# Mutating a minibinder against LolB

The target was the outer-membrane lipoprotein LolB from Burkholderiales.

Target sequence: MACVSLIQRLALHSLAAIAVCTGVGCAQYSGLQAKPSVDGAERWQGRIAVLVESSPKQAFSANFDLQGNSQNGQMELSTTLGTTLAQLRWSTQEAQLEAGGTTRTFPSLRELTLAAMGAELPLDALLQWLRGVPASSEGWQSDLREFESGRLNAQRLKPEPRVDLKIIMDR

Starting binder: SFSIEELEELIKEVEKNLESVKNQIKKLESDEEDDSEEKKIKLKYLKFPKKNLEVQLKDLKEELKEQQ

The two are predicted to dock like this:
């Protein structure tokens, strides 16, 4: 179903002499669309660092590749050398983390981000901050003064412990 | 990319986290009379984050090196 449109167009381009592929759905099910990209979806890439001001402090940093919106999306966290640390996926029905060869499901995006990065992040506000919009989120302050240079900072001031978030966006 | 100063601060904090986890593991392992299941569970919960911190630290240090 999901891959029919693309395959039909490629078949028409590549196989002009072969007019029909109707009723042959088997190729579409063989994992061709394991992670279909959402056309028109926004995408951000860059670096993320999270510092939790607990005792002792907890720090996390990674490259990120984020696609979608707060209701449907995905994020890959990786090292600079390209080793995948975690894959996050969410929809209106579930939030899922794949890390260390294991897949876990969470009841919310906040719990998903806590498990992946060590802090509950307000992904809906974060996506607005990534657009340069100073959206409010309870307990958080954003700092977009350097947004045009690709930098965004935010802090959760309450509840304690304080959380510091830094994002450097690729251009 | 993060600045040199930002990388140095992140490295410092990750090194502190790693030292803390290493000390907790050492403390648990040095109590040879405690062979409880609770101790085994605590060690499991420390060894995975230790490995993750080691990976992050190497990544940060490599990034700092590339900027110098």
């Amino acid at each position: 179903m999901a891959c029919v449109s693309l395959i039909q167009r490629l078949a028409l381009h590549s196989l002009a002499a072969i007019a029909v592929c109707t009723g042959v759905g088997c190729a579409q099910y063989s994992g061709l669309q394991a992670k279909p990209s959402v056309d028109g979806a926004e995408r951000w890439q860059g670096r993320i660092a999270v510092l939790v001001e607990s005792s002792p402090k907890q720090a996390f940093s990674a490259n990120f590749d984020l696609q979608g919106n707060s209701q449907n999306g995905q994020m890959e966290l990786s090292t600079t050398l390209g080793t995948t640390l975690a894959q996050l996926r969410w929809s209106t029905q579930e939030a899922q983390l794949e890390a260390g060869g294991t897949t876990r499901t969470f009841p919310s995006l906040r719990e998903l981000t806590l498990a992946a990065m060590g802090a509950e992040l307000p992904l809906d506000a974060l996506l607005q901050w990534l657009r340069g919009v100073p959206a409010s989120s309870e307990g958080w302050q954003s700092d977009l003064r350097e947004f045009e240079s690709g930098r965004l900072n935010a802090q959760r001031l309450k509840p304690e412990p304080r959380v510091d978030l830094k994002i450097i966006m690729d251009r | 990319s993060f600045s040199i100063e930002e990388l140095e601060e992140l490295i410092k904090e990750v090194e502190k986290n790693l030292e803390s986890v290493k000390n907790q593991i050492k403390k648990l392992e040095s109590d040879e009379e405690d062979d409880s299941e609770e101790k085994k569970i605590k060690l499991k919960y420390l060894k995975f984050p230790k490995k993750n911190l080691e990976v992050q630290l190497k990544d940060l240090k490599e990034e700092l090196k590339e900027q110098q």

All structures and binding outcomes described here were predicted by computation, and none was measured.

## Variant 1: L60D

With L60D, the binder was predicted to grip the target worse. Its L60, in helix 2, had only grazed target S61, and the aspartate variant could not be placed reliably. Another acid beside binder D59 and E63 may have concentrated too much negative charge. The starting design remained the incumbent.

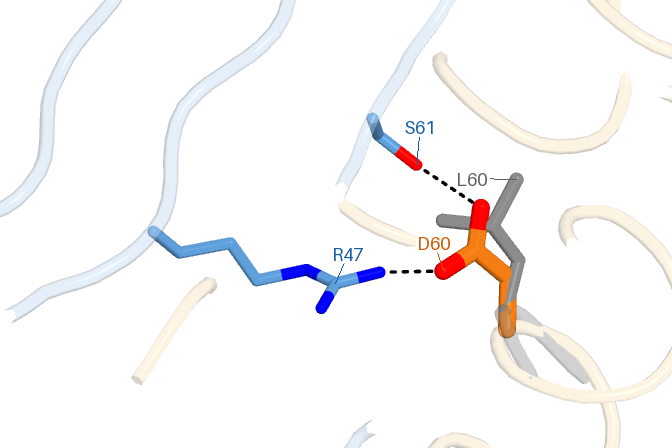
L60D near target R47 and S61, with the old side chain gray, the new one orange and target residues blue. These views use one predicted model apiece and draw its polar contacts as dashes; the description keeps to bonds found in a majority of the models.

## Variant 2: Q56M

Q56M was expected to be highly beneficial for binding. The helix 2 glutamine had rested against target F60 and hydrogen-bonded to the backbone of target S61. Methionine gave up that bond but kept the F60 contact, while binder F48 gained contact with target G100. A flexible, nonpolar side chain probably suited the aromatic ring better than an amide. This variant became the incumbent.

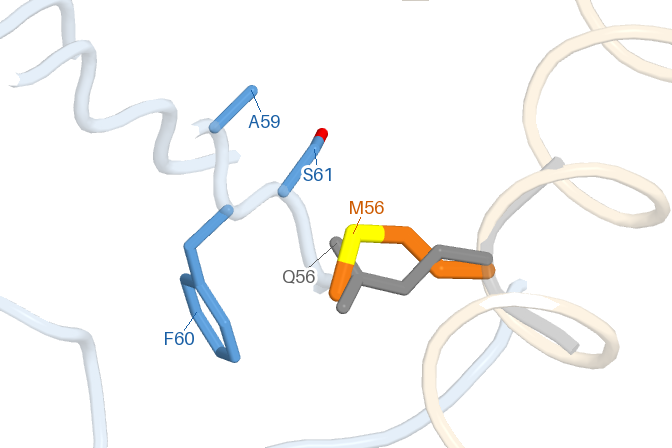
Q56M beside target A59, F60 and S61.

## Variant 3: E63K

For E63K, predicted binding worsened sharply. Binder E63 had formed a salt bridge with target R47, and the lysine variant had no dependable placement. Reversing the charge probably turned attraction into repulsion, and the mutation was dropped.

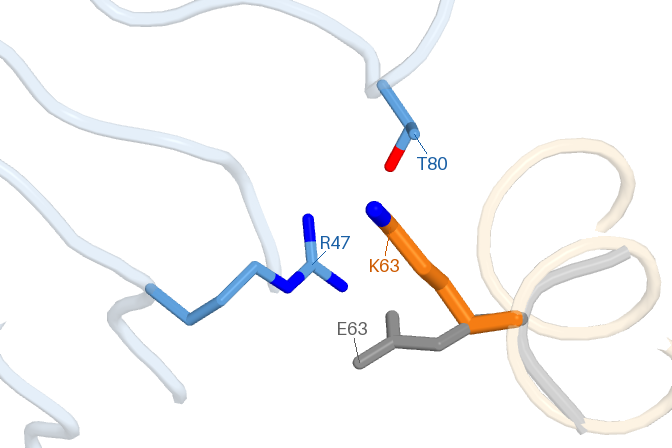
E63K laid onto the earlier design's pose, near target R47 and T80.

## Variant 4: F2I, E6I, E13D and L60M

With F2I, E6I, E13D and L60M, the modelled grip was far weaker. Binder F2 had lain against target R47, A49 and I168, and binder E6 had paired with target R151 and K166. Binder E13 had touched target L51 and K57, and binder L60 target S61. No convincing complex emerged, and the loss could not be assigned to any one mutation. None was kept.

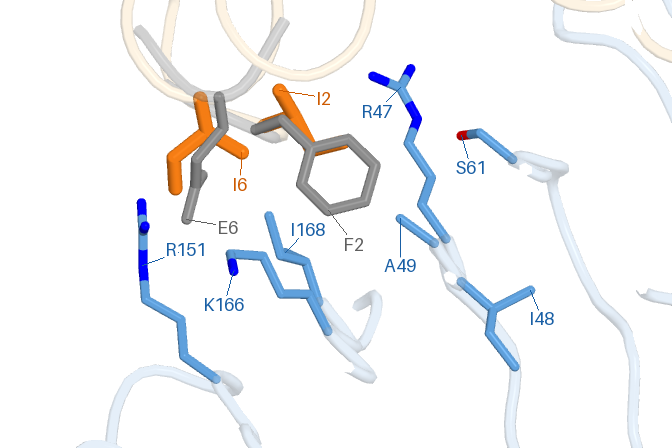
F2I and E6I with target R47, I48, A49, S61, R151, K166 and I168.

## Variant 5: D59T

Relative to the incumbent, D59T was predicted to be very detrimental to binding. The aspartate had made a salt bridge with target R47, nestled against the target's T79 and T80 loop, and hydrogen-bonded to both the backbone and side chain of T80. Neutral, branched threonine presumably could not reproduce this network. The variant lacked a reliable pose and was discarded.

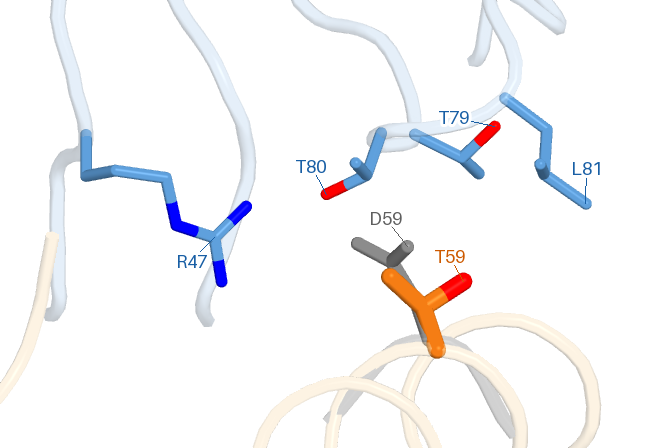
D59T laid onto the earlier design's pose, with target R47, T79, T80 and L81.

## Variant 6: E63F

The computed consequence of E63F was much weaker binding. Phenylalanine could not replace the glutamate's salt bridge to target R47, and the binder's placement became uncertain. Nonpolar bulk apparently did not suit this polar site, so the incumbent stood.

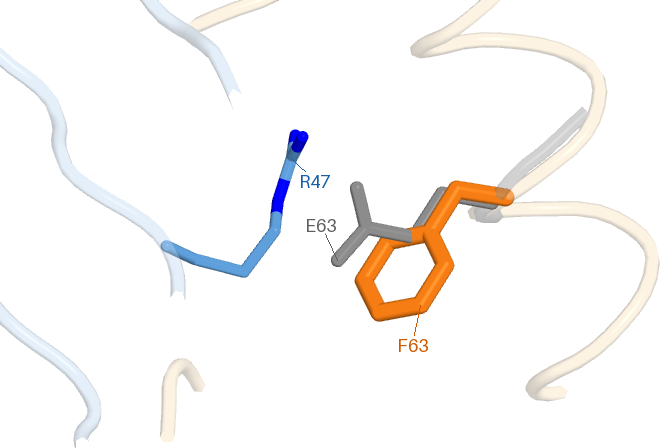
E63F laid onto the earlier design's pose, beside target R47.

## Variant 7: V55L and E63H

With V55L and E63H, the binder was predicted to grip far better. Its V55 had only brushed target T79 and L85, whereas the longer leucine settled against L85. Binder H63 gave up the salt bridge but lay against target R47 and hydrogen-bonded to target T80, which may explain why histidine was tolerated where lysine and phenylalanine were not.

Binder V14 also gained contact with target A59, and binder N52 bonded to the backbone of target L85. Neither mutation could be credited alone, and both entered the new incumbent.

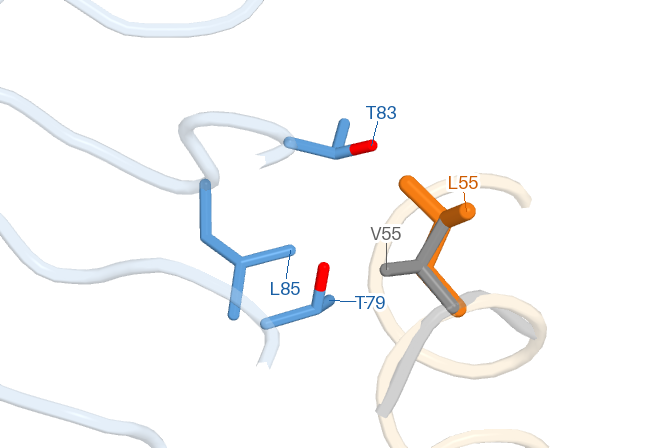
V55L near target T79, T83 and L85, with the old binder laid onto the new pose.

## Variant 8: V14N

V14N was expected to be strongly detrimental to binding. The helix 1 valine had sat against target A59, and the asparagine variant gave no trustworthy pose. A polar amide may have cost a nonpolar contact with nothing in this background to compensate. The incumbent was unchanged.

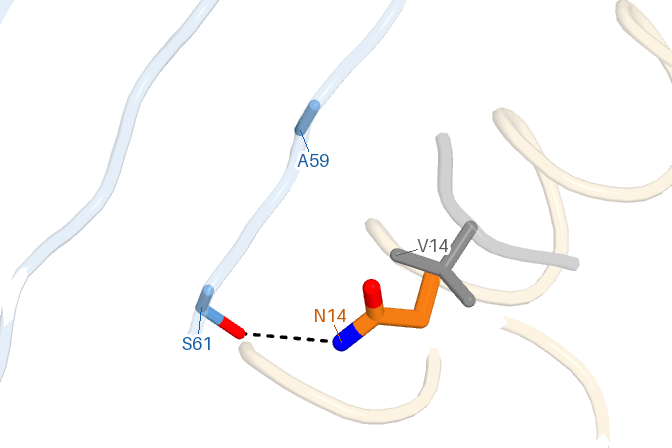
V14N beside target A59 and S61.

## Variant 9: V14N and L60D

When V14N and L60D were combined, predicted binding held, although in a different pose. Binder N14 hydrogen-bonded to target S61 instead of resting on A59. Binder D60 exchanged leucine's contact with target S61 for a salt bridge to target R47 and a hydrogen bond to T80. These polar contacts may have offset the loss of valine, but the incumbent stayed.

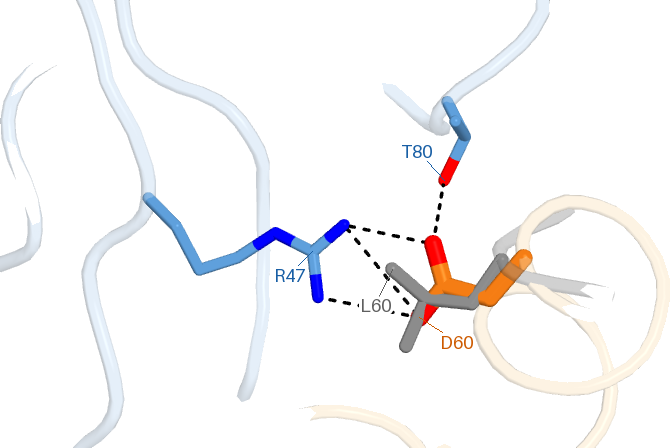
L60D near target R47 and T80, with the old binder laid onto the new pose.

## Variant 10: L60D

With L60D alone, the modelled grip was about the same, and the incumbent was retained. Where leucine had leaned on target S61, aspartate hydrogen-bonded to it and formed a salt bridge with target R47. The same mutation had hurt the starting design. Replacing binder E63 may since have made room for another acid, although positions 55 and 56 had also changed.

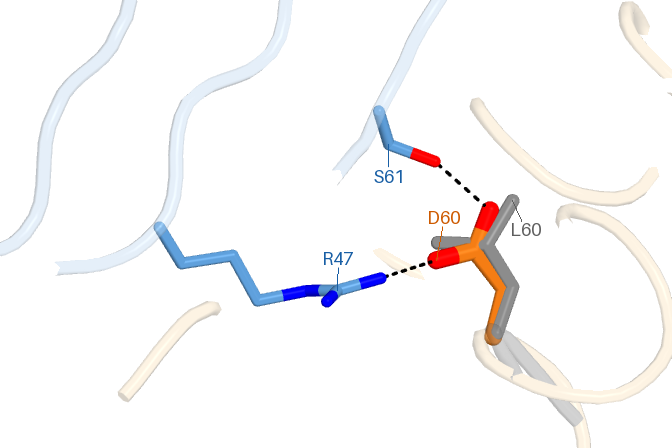
L60D with target R47 and S61.

## Variant 11: E13V, V14N, F48V and L60D

Together, E13V, V14N, F48V and L60D were predicted to benefit binding. Binder E13 had touched target L51 and K57, whereas V13 lay along K57, Q58 and A59. Binder N14 kept contact with target A59, and the smaller V48 retained target G100 but lost A99. Binder D60 again engaged target R47 and S61.

Elsewhere, binder S1 lost its backbone hydrogen bond to target R151, and binder N17 lost its contacts with target Q58 and A59. Valine's fit along the target strand may have helped, but its contribution was not isolated. All four mutations passed into the new incumbent.

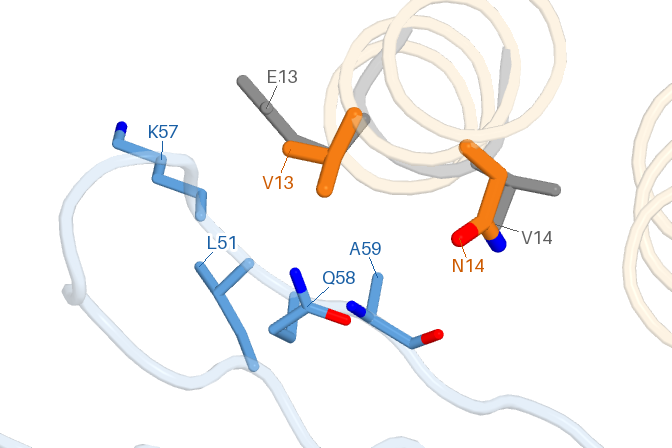
E13V and V14N with target L51, K57, Q58 and A59.

## Variant 12: V13D

For V13D, computed binding worsened greatly. The valine had covered target K57, Q58 and A59, and the aspartate variant could not be positioned with confidence. Since glutamate had been tolerated here, charge alone seemed an insufficient explanation; aspartate's shorter chain probably offered too little nonpolar surface. Binder V13 was kept.

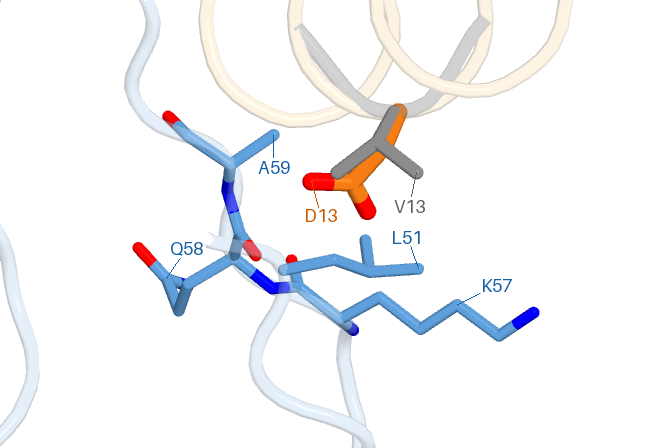
V13D laid onto the earlier design's pose, with target L51, K57, Q58 and A59.

## Variant 13: E6L and K44Q

With E6L and K44Q, the binder was predicted to grip about as well as before. Leucine kept contact with target K166 but lost the salt bridges to it and R151, while glutamine lost lysine's faint contact with target T102. The pose shifted: binder S1 regained its bond to target R151, binder L10 reached target L51, and binder M56 left target S61. Gains and losses may have cancelled, and neither mutation was adopted.

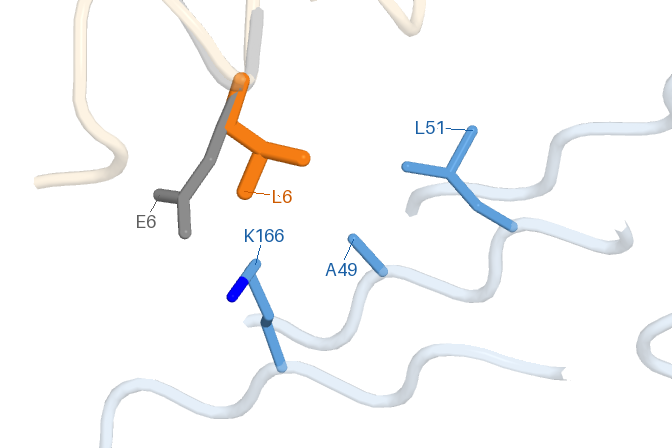
E6L near target A49, L51 and K166, with the old binder laid onto the new pose.

## Variant 14: K42M

K42M was expected to be neutral for binding. The helix 2 lysine had made no lasting contact with the target. Methionine reached target L6 in a shifted pose, but this nonpolar contact brought no evident advantage, and the incumbent remained.

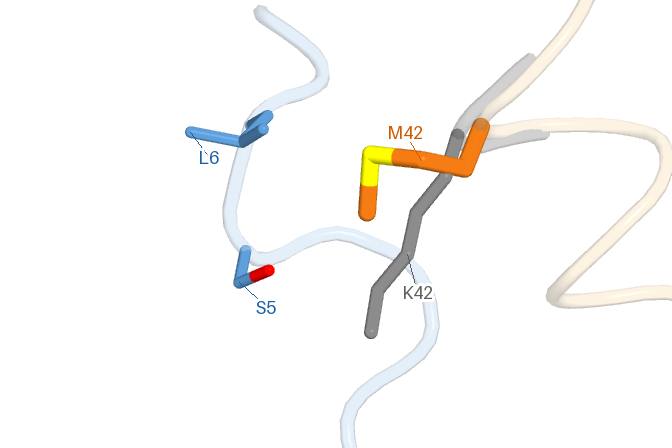
K42M near target S5 and L6, with the old binder laid onto the new pose.

## Variant 15: K47Y

After K47Y, predicted binding held. Neither lysine nor tyrosine consistently touched the target, which probably explained the tolerance, although binder M56 lost contact with target S61. The mutation was not carried forward.

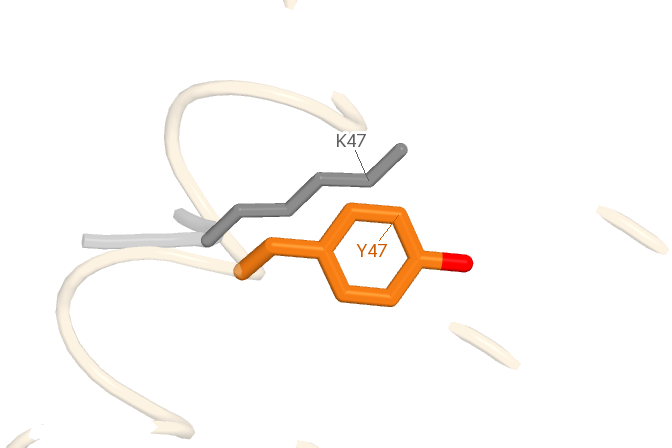
K47Y, with no target residue close enough to be drawn.

## Variant 16: K26A and L57I

With K26A and L57I, the computed grip was essentially unchanged. These positions, in helices 1 and 2 respectively, made no persistent target contact before or after mutation. The incumbent stood.

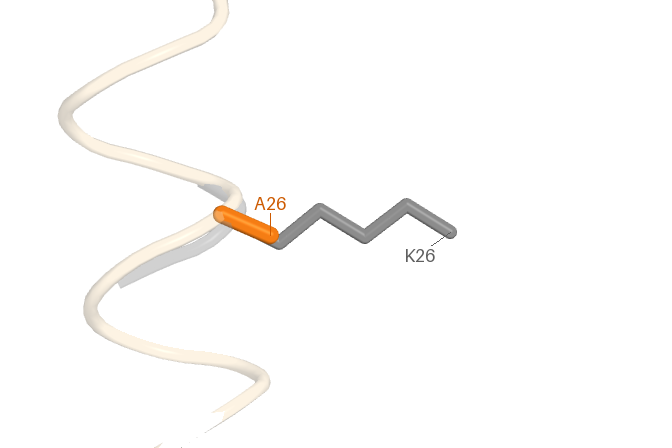
K26A, with no target residue near enough to show.

## Variant 17: E6F

Relative to the incumbent, E6F was predicted to be neutral for binding. Phenylalanine traded the salt bridges to target R151 and K166 for packing against A49, L51 and K166. Binder S1 regained its bond to target R151, while binder M56 and H63 lost packing against target S61 and T80, respectively. Nonpolar contact apparently substituted for charge pairing without surpassing it, and E6 stayed.

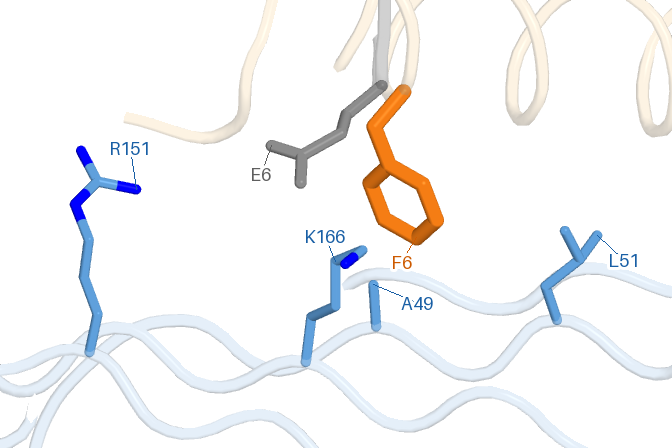
E6F with target A49, L51, R151 and K166.

## Variant 18: N14L, N52Q, D60L and H63E

Under N14L, N52Q, D60L and H63E, modelled binding held. Binder L14 still touched target A59, and binder Q52 replaced packing against target L85 with a bond to its backbone. Binder L60 rested on target S61 instead of bonding to it, while binder E63 left target T80 and took over D60's salt bridge to target R47.

Binder V13, N17 and V48 gained contacts with target L51, A59 and A99, respectively, but binder F2 lost target I48 and K166, and binder D59 lost its salt bridge. The exchanges appeared to balance, and the incumbent was retained.

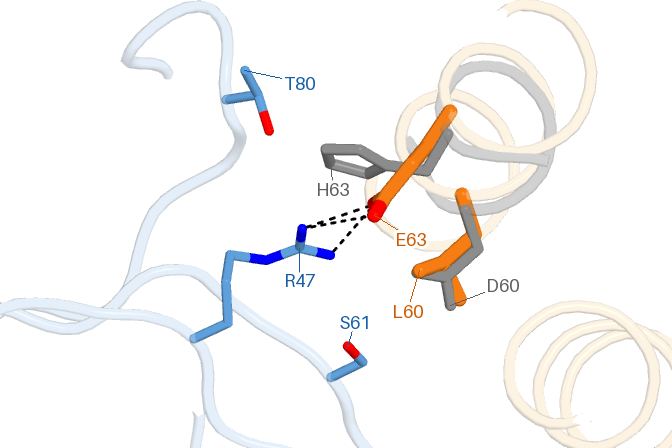
D60L and H63E with target R47, S61 and T80.

## What LolB wanted from a binder

The best design was variant 11, which carried E13V, V14N, F48V, V55L, Q56M, L60D and E63H and was predicted to bind far better than the start.

Final binder: SFSIEELEELIKVNEKNLESVKNQIKKLESDEEDDSEEKKIKLKYLKVPKKNLELMLKDDKEHLKEQQ

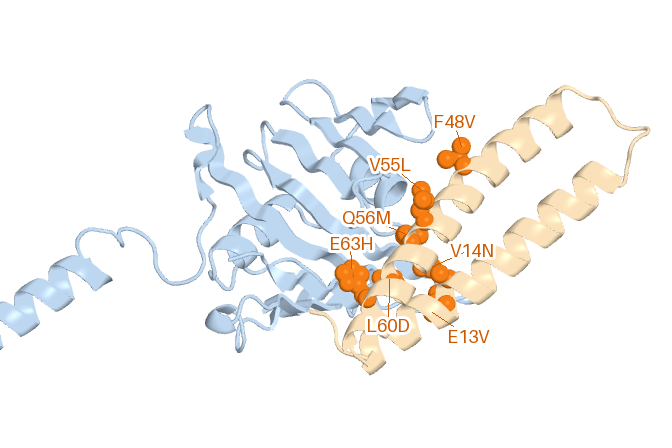
The final complex, with the target pale blue, the binder pale orange and side chains that differ from the start as orange spheres.

On helix 2, the predictions favored nonpolar contact: methionine at 56 against target F60, the clearest single gain, and leucine at 55 against target L85, which arrived together with H63. Around target R47 and T80 they favored polar partners, namely aspartate at binder position 59 and histidine or glutamate at 63. Position 60 accepted leucine, or aspartate in designs carrying H63.

Along the target's strands, the favored design placed binder F2 and L10 against target A49, and binder V13 against target K57 to A59. Binder position 6 accepted glutamate, leucine or phenylalanine, and mutations at 26, 42, 44, 47 and 57 brought no predicted gain.

The predictions argued against threonine at binder position 59, lysine or phenylalanine at 63, and aspartate at 13. They also suggested avoiding N14 without D60, and acids at 59, 60 and 63 all at once.